Designing a nanobody against a Butyricicoccus MarR regulator

The target is a MarR family winged helix-turn-helix transcriptional regulator from Butyricicoccus: MNDCGLHADDLGYLIKQISDKMRANADAVFRKHGLTYSQVHVLSFVQACGGSATQKEIEIYLDVSHPTIVGLVSRLEKSGFVTSHVDENNRRNKIVCVTKKAQQTRESLEIERQKTERRLEQALGQQEREQLMHLLSRLSQIL

The starting binder is a 113-residue nanobody (VHH): DVQLVESGGGLVQPGGSLRLSCAASESIFGFYNFAWYRQGPGEQRELVAVIRTDGREGYADSVKGRFTISRDNAKNMVYLLMSNLRPEDTAVYYCNRGAGGPWGQGTQVTVSS

The predicted pose of the binder on its target:
Amino acid sequence: MNDCGLHADDLGYLIKQISDKMRANADAVFRKHGLTYSQVHVLSFVQACGGSATQKEIEIYLDVSHPTIVGLVSRLEKSGFVTSHVDENNRRNKIVCVTKKAQQTRESLEIERQKTERRLEQALGQQEREQLMHLLSRLSQIL
Amino acid sequence: DVQLVESGGGLVQPGGSLRLSCAASESIFGFYNFAWYRQGPGEQRELVAVIRTDGREGYADSVKGRFTISRDNAKNMVYLLMSNLRPEDTAVYYCNRGAGGPWGQGTQVTVSS
Repeated sequence: MNDCGLHADDLGYLIKQISDKMRANADAVFRKHGLTYSQVHVLSFVQACGGSATQKEIEIYLDVSHPTIVGLVSRLEKSGFVTSHVDENNRRNKIVCVTKKAQQTRESLEIERQKTERRLEQALGQQEREQLMHLLSRLSQIL
Repeated sequence: DVQLVESGGGLVQPGGSLRLSCAASESIFGFYNFAWYRQGPGEQRELVAVIRTDGREGYADSVKGRFTISRDNAKNMVYLLMSNLRPEDTAVYYCNRGAGGPWGQGTQVTVSS
């Protein structure tokens, strides 16, 4: 579906517009913490792995090229969000570890996520929120 | 809040096969990537395979060509078909939504003669 001014009333267009607005809001929040969307995904993955993960694991999980991950990790390290070191058991593997700065930033980002969720709930009310979640689930099963 | 329940583990001989299952209670299953992780004794949890919302698969080098991840969005199920199992595949296997916790109990896979 192409947005050439003909699609304002269909469901796909409206979902896309909401998604774009949510993404823009998230990007603005990440920027306040000196992070891009991609950097947040790297941090989120490493934190989920217990605070460290190999670069190879990050490449596989995020489906990104080796040069891309090298660049992302380098920028995150320079900004103090991660440290890295060579894996003693496989010297071709670089281990990426989150710092306290990353953990504190994760807490701040979670507060912002909860604020956004509360705004949605207040706008819809509990019953309509539950109904919308159900409808979204049905759509996800056919796409 | 998501509950993921792993099953299908067991004792198997080297070269054998197992199929692990992950049942999700979450109604918005189709919106999430799912991954299998494993943790051997005294080791950190490691990523084994990921299946994305668009169906694209990713694998750790140690299992590529031997393991196959899949999903069934209609049944809210994630699977890991493990073939040509080796002793080093012995671990507790965990299913997880995306990259987050909390982690469940997992399912034990033991590869031993």

The site is mostly helical. With each chain numbered sequentially, not by an antibody scheme, target Ile60 and Tyr61 lie against binder Leu47 in the framework and Val50 in CDR2. Also in CDR2, Arg52 hydrogen-bonds to the backbone of those two target residues, and Arg56 forms a salt bridge with target Asp63, in a loop. CDR1 meets the target helix carrying Met133, Leu136, Ser137 and Ser140, while CDR3 reaches target Phe45 and Tyr61. All complexes here are computer models, and all binding outcomes are predictions drawn from them.

1. With I28Y/E57T, the predicted interaction with the target benefits. In CDR1, Tyr28 rests on target Met133 and Ser137, as isoleucine does, while CDR2 position 57 makes no lasting contact before or after. The larger ring may cover the helix better, but neither swap is tested alone. This mutant becomes the parent sequence, the best design so far, on which further swaps are made.

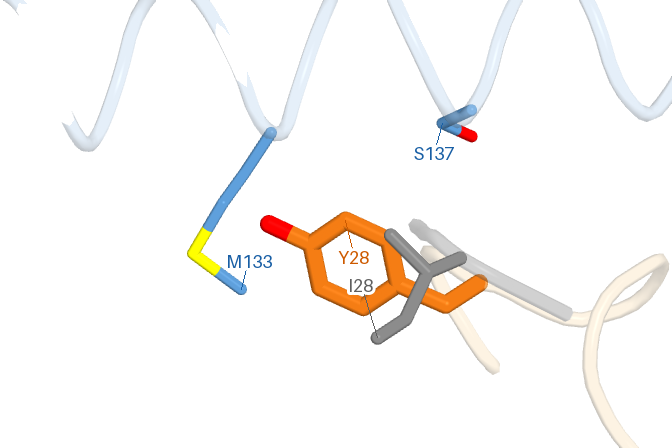
I28Y beside target Met133 and Ser137, with the old side chain gray, the new one orange and target residues blue. These views use one predicted model apiece and draw its polar contacts as dashes; the description keeps to bonds found in a majority of the models.

2. As for R52I/Y59L, this mutant is predicted to bind far more loosely than the parent sequence. Binder Arg52 bonds to the backbone of target Ile60 and Tyr61 and leans on Asp63; isoleucine has no side-chain donor and only grazes Tyr61. Binder position 59 skims target Ile60 either way, so the lost arginine is the likelier cause.

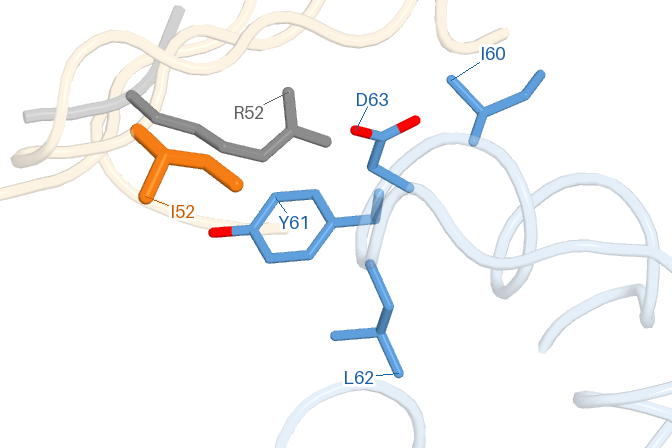
R52I with target Ile60, Tyr61, Leu62 and Asp63.

3. R56N/A99Y yields a binder expected to grip about as firmly as the parent sequence, which is retained. Binder Asn56 replaces the salt bridge to target Asp63 with a hydrogen bond. In CDR3, Ala99 sits against target Phe45 and Ala48, whereas tyrosine only brushes His41 and Ala48. Both swaps may be tolerated, or their effects may cancel.

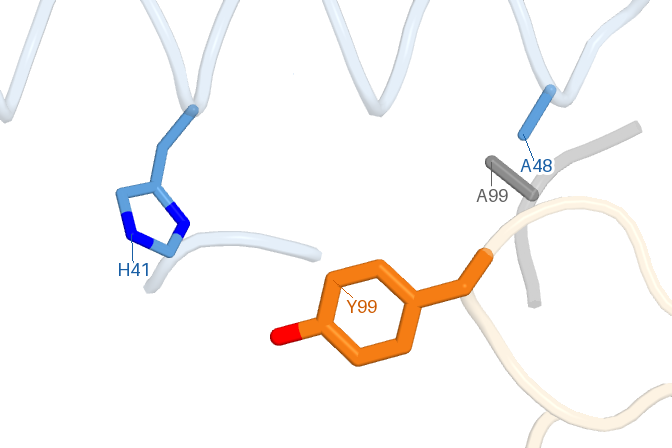
A99Y near target His41 and Ala48, with the old binder laid onto the new pose.

4. Once Y59H is introduced, binding is expected to stay roughly level with the parent sequence. Either ring at this CDR2 position makes only glancing contact with target Ile60, suggesting a peripheral role. Tyrosine stays.

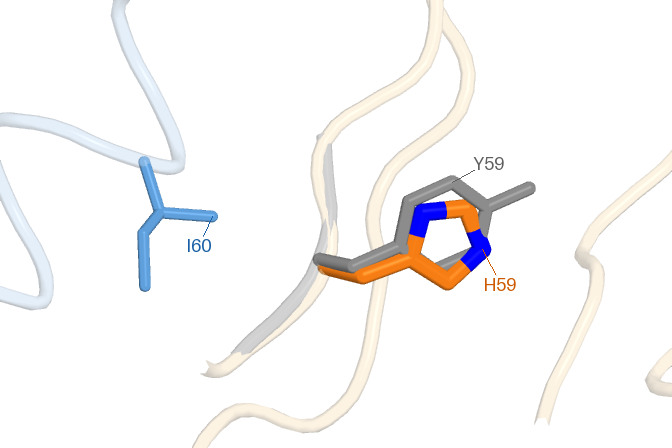
Y59H beside target Ile60.

5. From the models, it seems that A35K binds much less strongly than the parent sequence. Ala35 in CDR1 hardly reaches target Tyr61; lysine presses against it, and binder Asn73 gains contact with target Gln141. The added contacts do not explain the loss, though crowding a long, charged side chain into a nonpolar patch could.

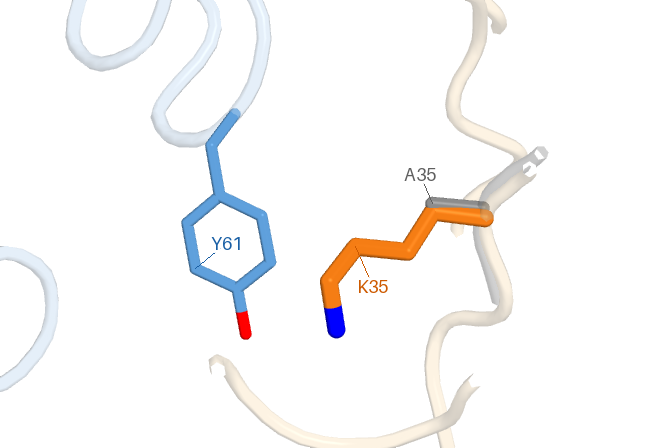
A35K beside target Tyr61.

6. With F31Q, the modelled interaction suffers greatly. Phe31 in CDR1 lies on target Leu136 and Ser140, whereas glutamine only skims these, Met133 and Ser137. The backbone hydrogen bond from binder Ser27 to target Ser137 also disappears. A flexible, polar amide probably cannot seat the loop as the hydrophobic ring does.

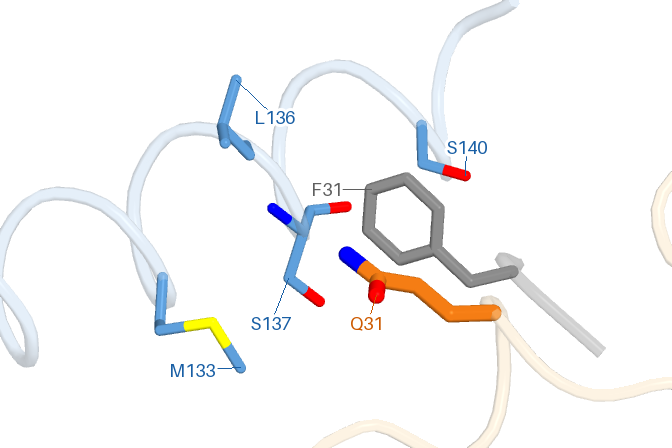
F31Q with target Met133, Leu136, Ser137 and Ser140.

7. For N33W/R52M, the prediction is much looser binding than the parent sequence. In CDR1, Trp33 turns a faint contact with target Tyr61 into packing against Phe45 and Tyr61. Binder Met52, however, gives up arginine's backbone hydrogen bonds and its contact with target Asp63, merely grazing Tyr61. Both mutants lacking Arg52 fare badly, which implicates its loss, although the bulky tryptophan may contribute.

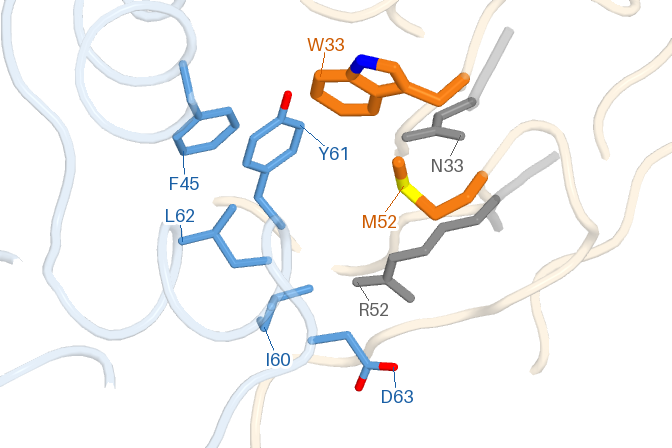
N33W/R52M with target Phe45 and Ile60 through Asp63.

8. F31M/G58P gives a binder computed to hold the target about as firmly as the parent sequence, and is not adopted. Binder Met31 keeps the packing on target Ser140 but not Leu136. In CDR2, Pro58 rests on target Ile60 and Asp63, where glycine scarcely meets Ile60. Binder Arg56 gains packing on Asp63, while binder Val50 loses its packing on Ile60 and Arg52 its hydrogen bond there. Nonpolar methionine may partly stand in for the ring, or proline may compensate.

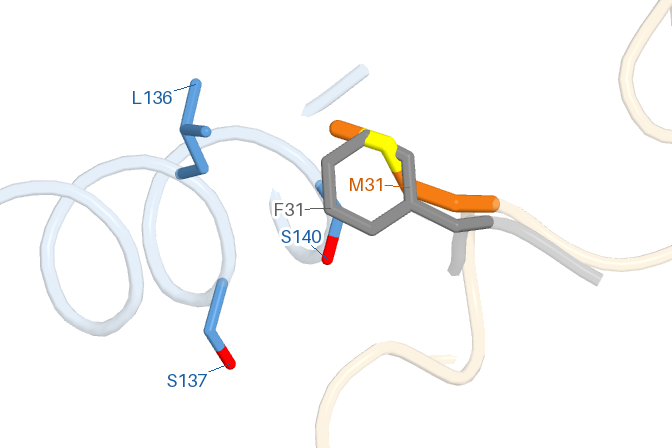
F31M with target Leu136, Ser137 and Ser140.

9. With R56Y in place, binding is expected to remain about level, so the parent sequence stands. Binder Tyr56 exchanges the salt bridge for packing on target Asp63 and a hydrogen bond to the Ile60 backbone. Binder Arg52 shifts its own bond from target Ile60 to Leu62 and stops packing on Asp63. These gains and losses plausibly balance.

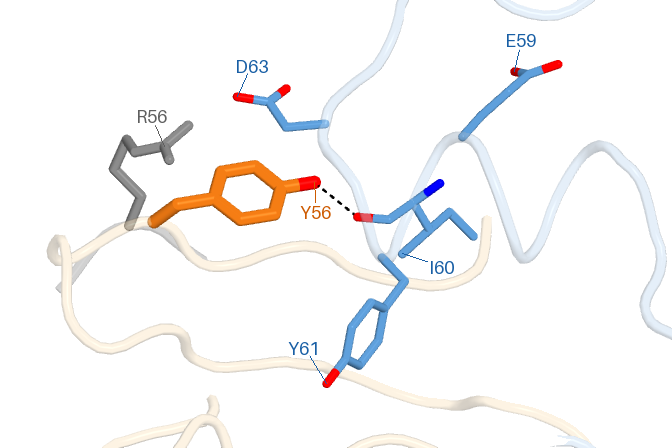
R56Y with target Glu59, Ile60, Tyr61 and Asp63.

10. G30A/F31D appears, in the models, to bind far less strongly than the parent sequence. In CDR1, Gly30 just brushes target Ser140, while alanine packs against Gln141. Binder Asp31 hydrogen-bonds to target Ser137 and Ser140 but abandons Leu136, and binder Ser27 again loses its bond. Binder Gln44 and Gly98 gain hydrogen bonds to target Ser52 and Tyr61, respectively. Such polar contacts probably cannot repay the loss of hydrophobic packing and the cost of stripping water from a carboxylate.

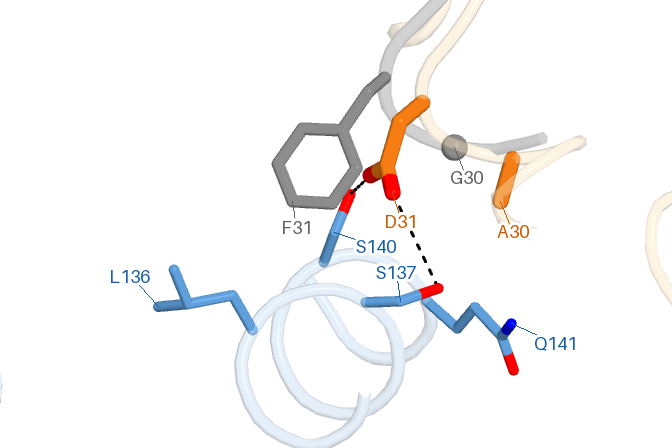
G30A/F31D with target Leu136, Ser137, Ser140 and Gln141.

11. With G100K, the predicted interaction is essentially unaffected. Gly100 in CDR3 has only a fleeting contact with target Ala48, and lysine packs against it. A flexible chain on so small a side chain presumably adds little, and the swap is not kept.

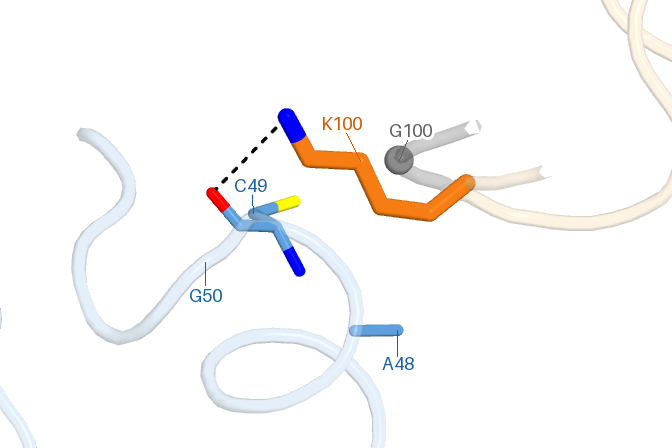
G100K near target Ala48, Cys49 and Gly50.

12. Turning to R56K, the mutant is predicted to bind much like the parent sequence, which again stands. Binder Lys56 keeps the positive charge but hardly reaches target Asp63. Together with the asparagine and tyrosine mutants, this suggests that the salt bridge is dispensable.

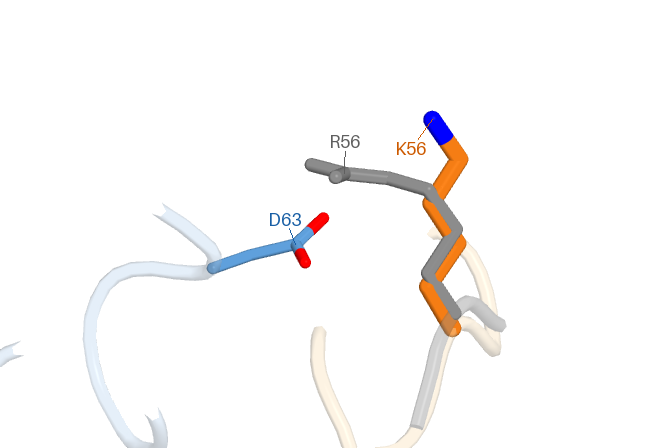
R56K beside target Asp63.

13. G100F yields a binder predicted to grip more firmly than the parent sequence. Where glycine only grazes target Ala48, the ring packs against Ser44, Ala48 and Tyr61. Unlike lysine, it spans two helical stretches of the site, and this broad, rigid nonpolar contact probably explains the gain. The mutant becomes the new parent sequence.

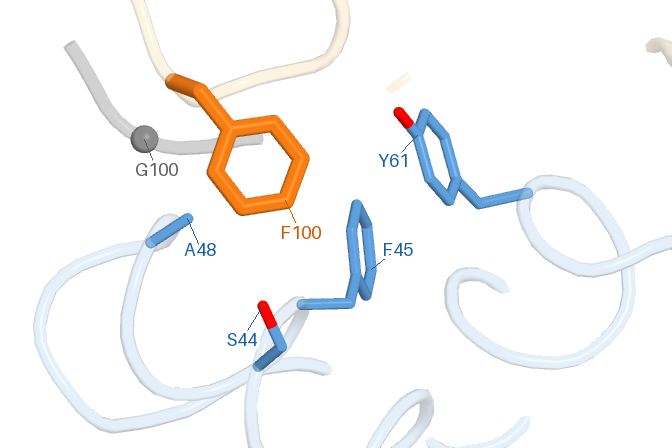
G100F with target Ser44, Phe45, Ala48 and Tyr61, the old binder laid onto the new pose.

14. Once A99P is added, binding is expected to decrease relative to the parent sequence. Binder Pro99 keeps alanine's contacts with target Phe45 and Ala48 and adds Cys49. However, binder Phe100 comes away from target Ser44 and Tyr61, and binder Leu47 loses its backbone hydrogen bond to target Glu57. Proline's restricted backbone may bend CDR3 and misplace the neighbouring ring.

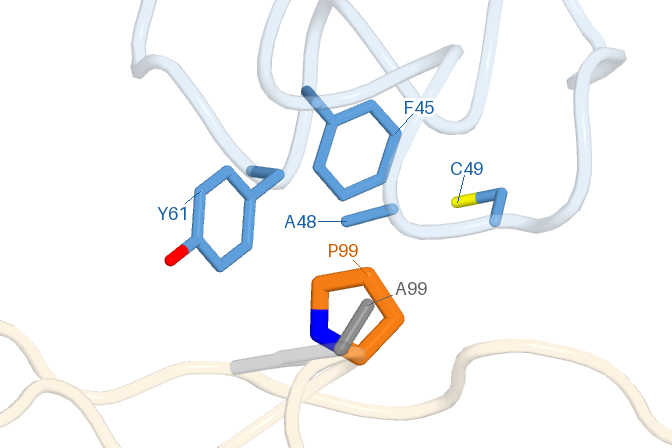
A99P with target Phe45, Ala48, Cys49 and Tyr61.

15. The models suggest that G30N/F100S binds less strongly than the parent sequence. Binder Asn30 improves on glycine's faint contact by packing against target Ser140 and bonding to its backbone. Binder Ser100, though, keeps no stable contact, and losing the ring's packing on target Ser44, Ala48 and Tyr61 probably outweighs any gain in CDR1.

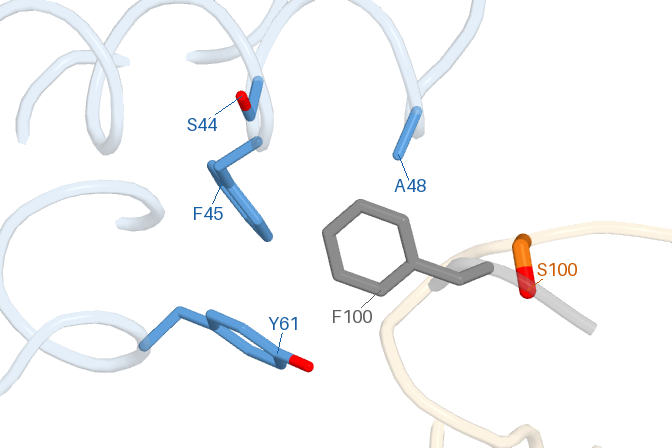
F100S with target Ser44, Phe45, Ala48 and Tyr61.

The best design overall carries I28Y/E57T/G100F and is predicted to bind far better than the start, with a confidently modelled interface: DVQLVESGGGLVQPGGSLRLSCAASESYFGFYNFAWYRQGPGEQRELVAVIRTDGRTGYADSVKGRFTISRDNAKNMVYLLMSNLRPEDTAVYYCNRGAFGPWGQGTQVTVSS

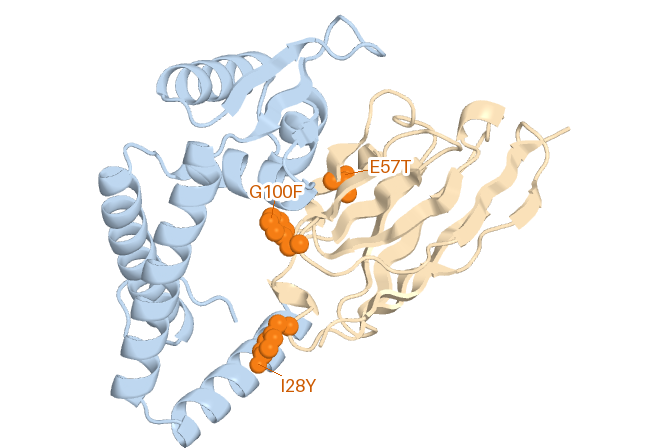
The final complex, with the target pale blue, the binder pale orange and the side chains changed by I28Y/E57T/G100F as orange spheres.

The predictions favor a binder with hydrophobic rings at two places: Phe31 on target Leu136 and Ser140, and Phe100 across target Ser44, Ala48 and Tyr61. Around target Ile60 and Tyr61, binder Leu47 and Val50 supply nonpolar packing, though neither is varied, and Arg52 appears to be needed as a long hydrogen-bond donor to the backbone. Binder Tyr28 and Thr57 are favored as a pair, while positions 56 and 59 tolerate some change.

The predictions argue against glutamine or aspartate at binder position 31, lysine at 35, nonpolar replacements at 52, proline at 99 and a small residue at 100. New contacts elsewhere are no guarantee of better predicted binding, particularly when they come at the expense of either phenylalanine's packing.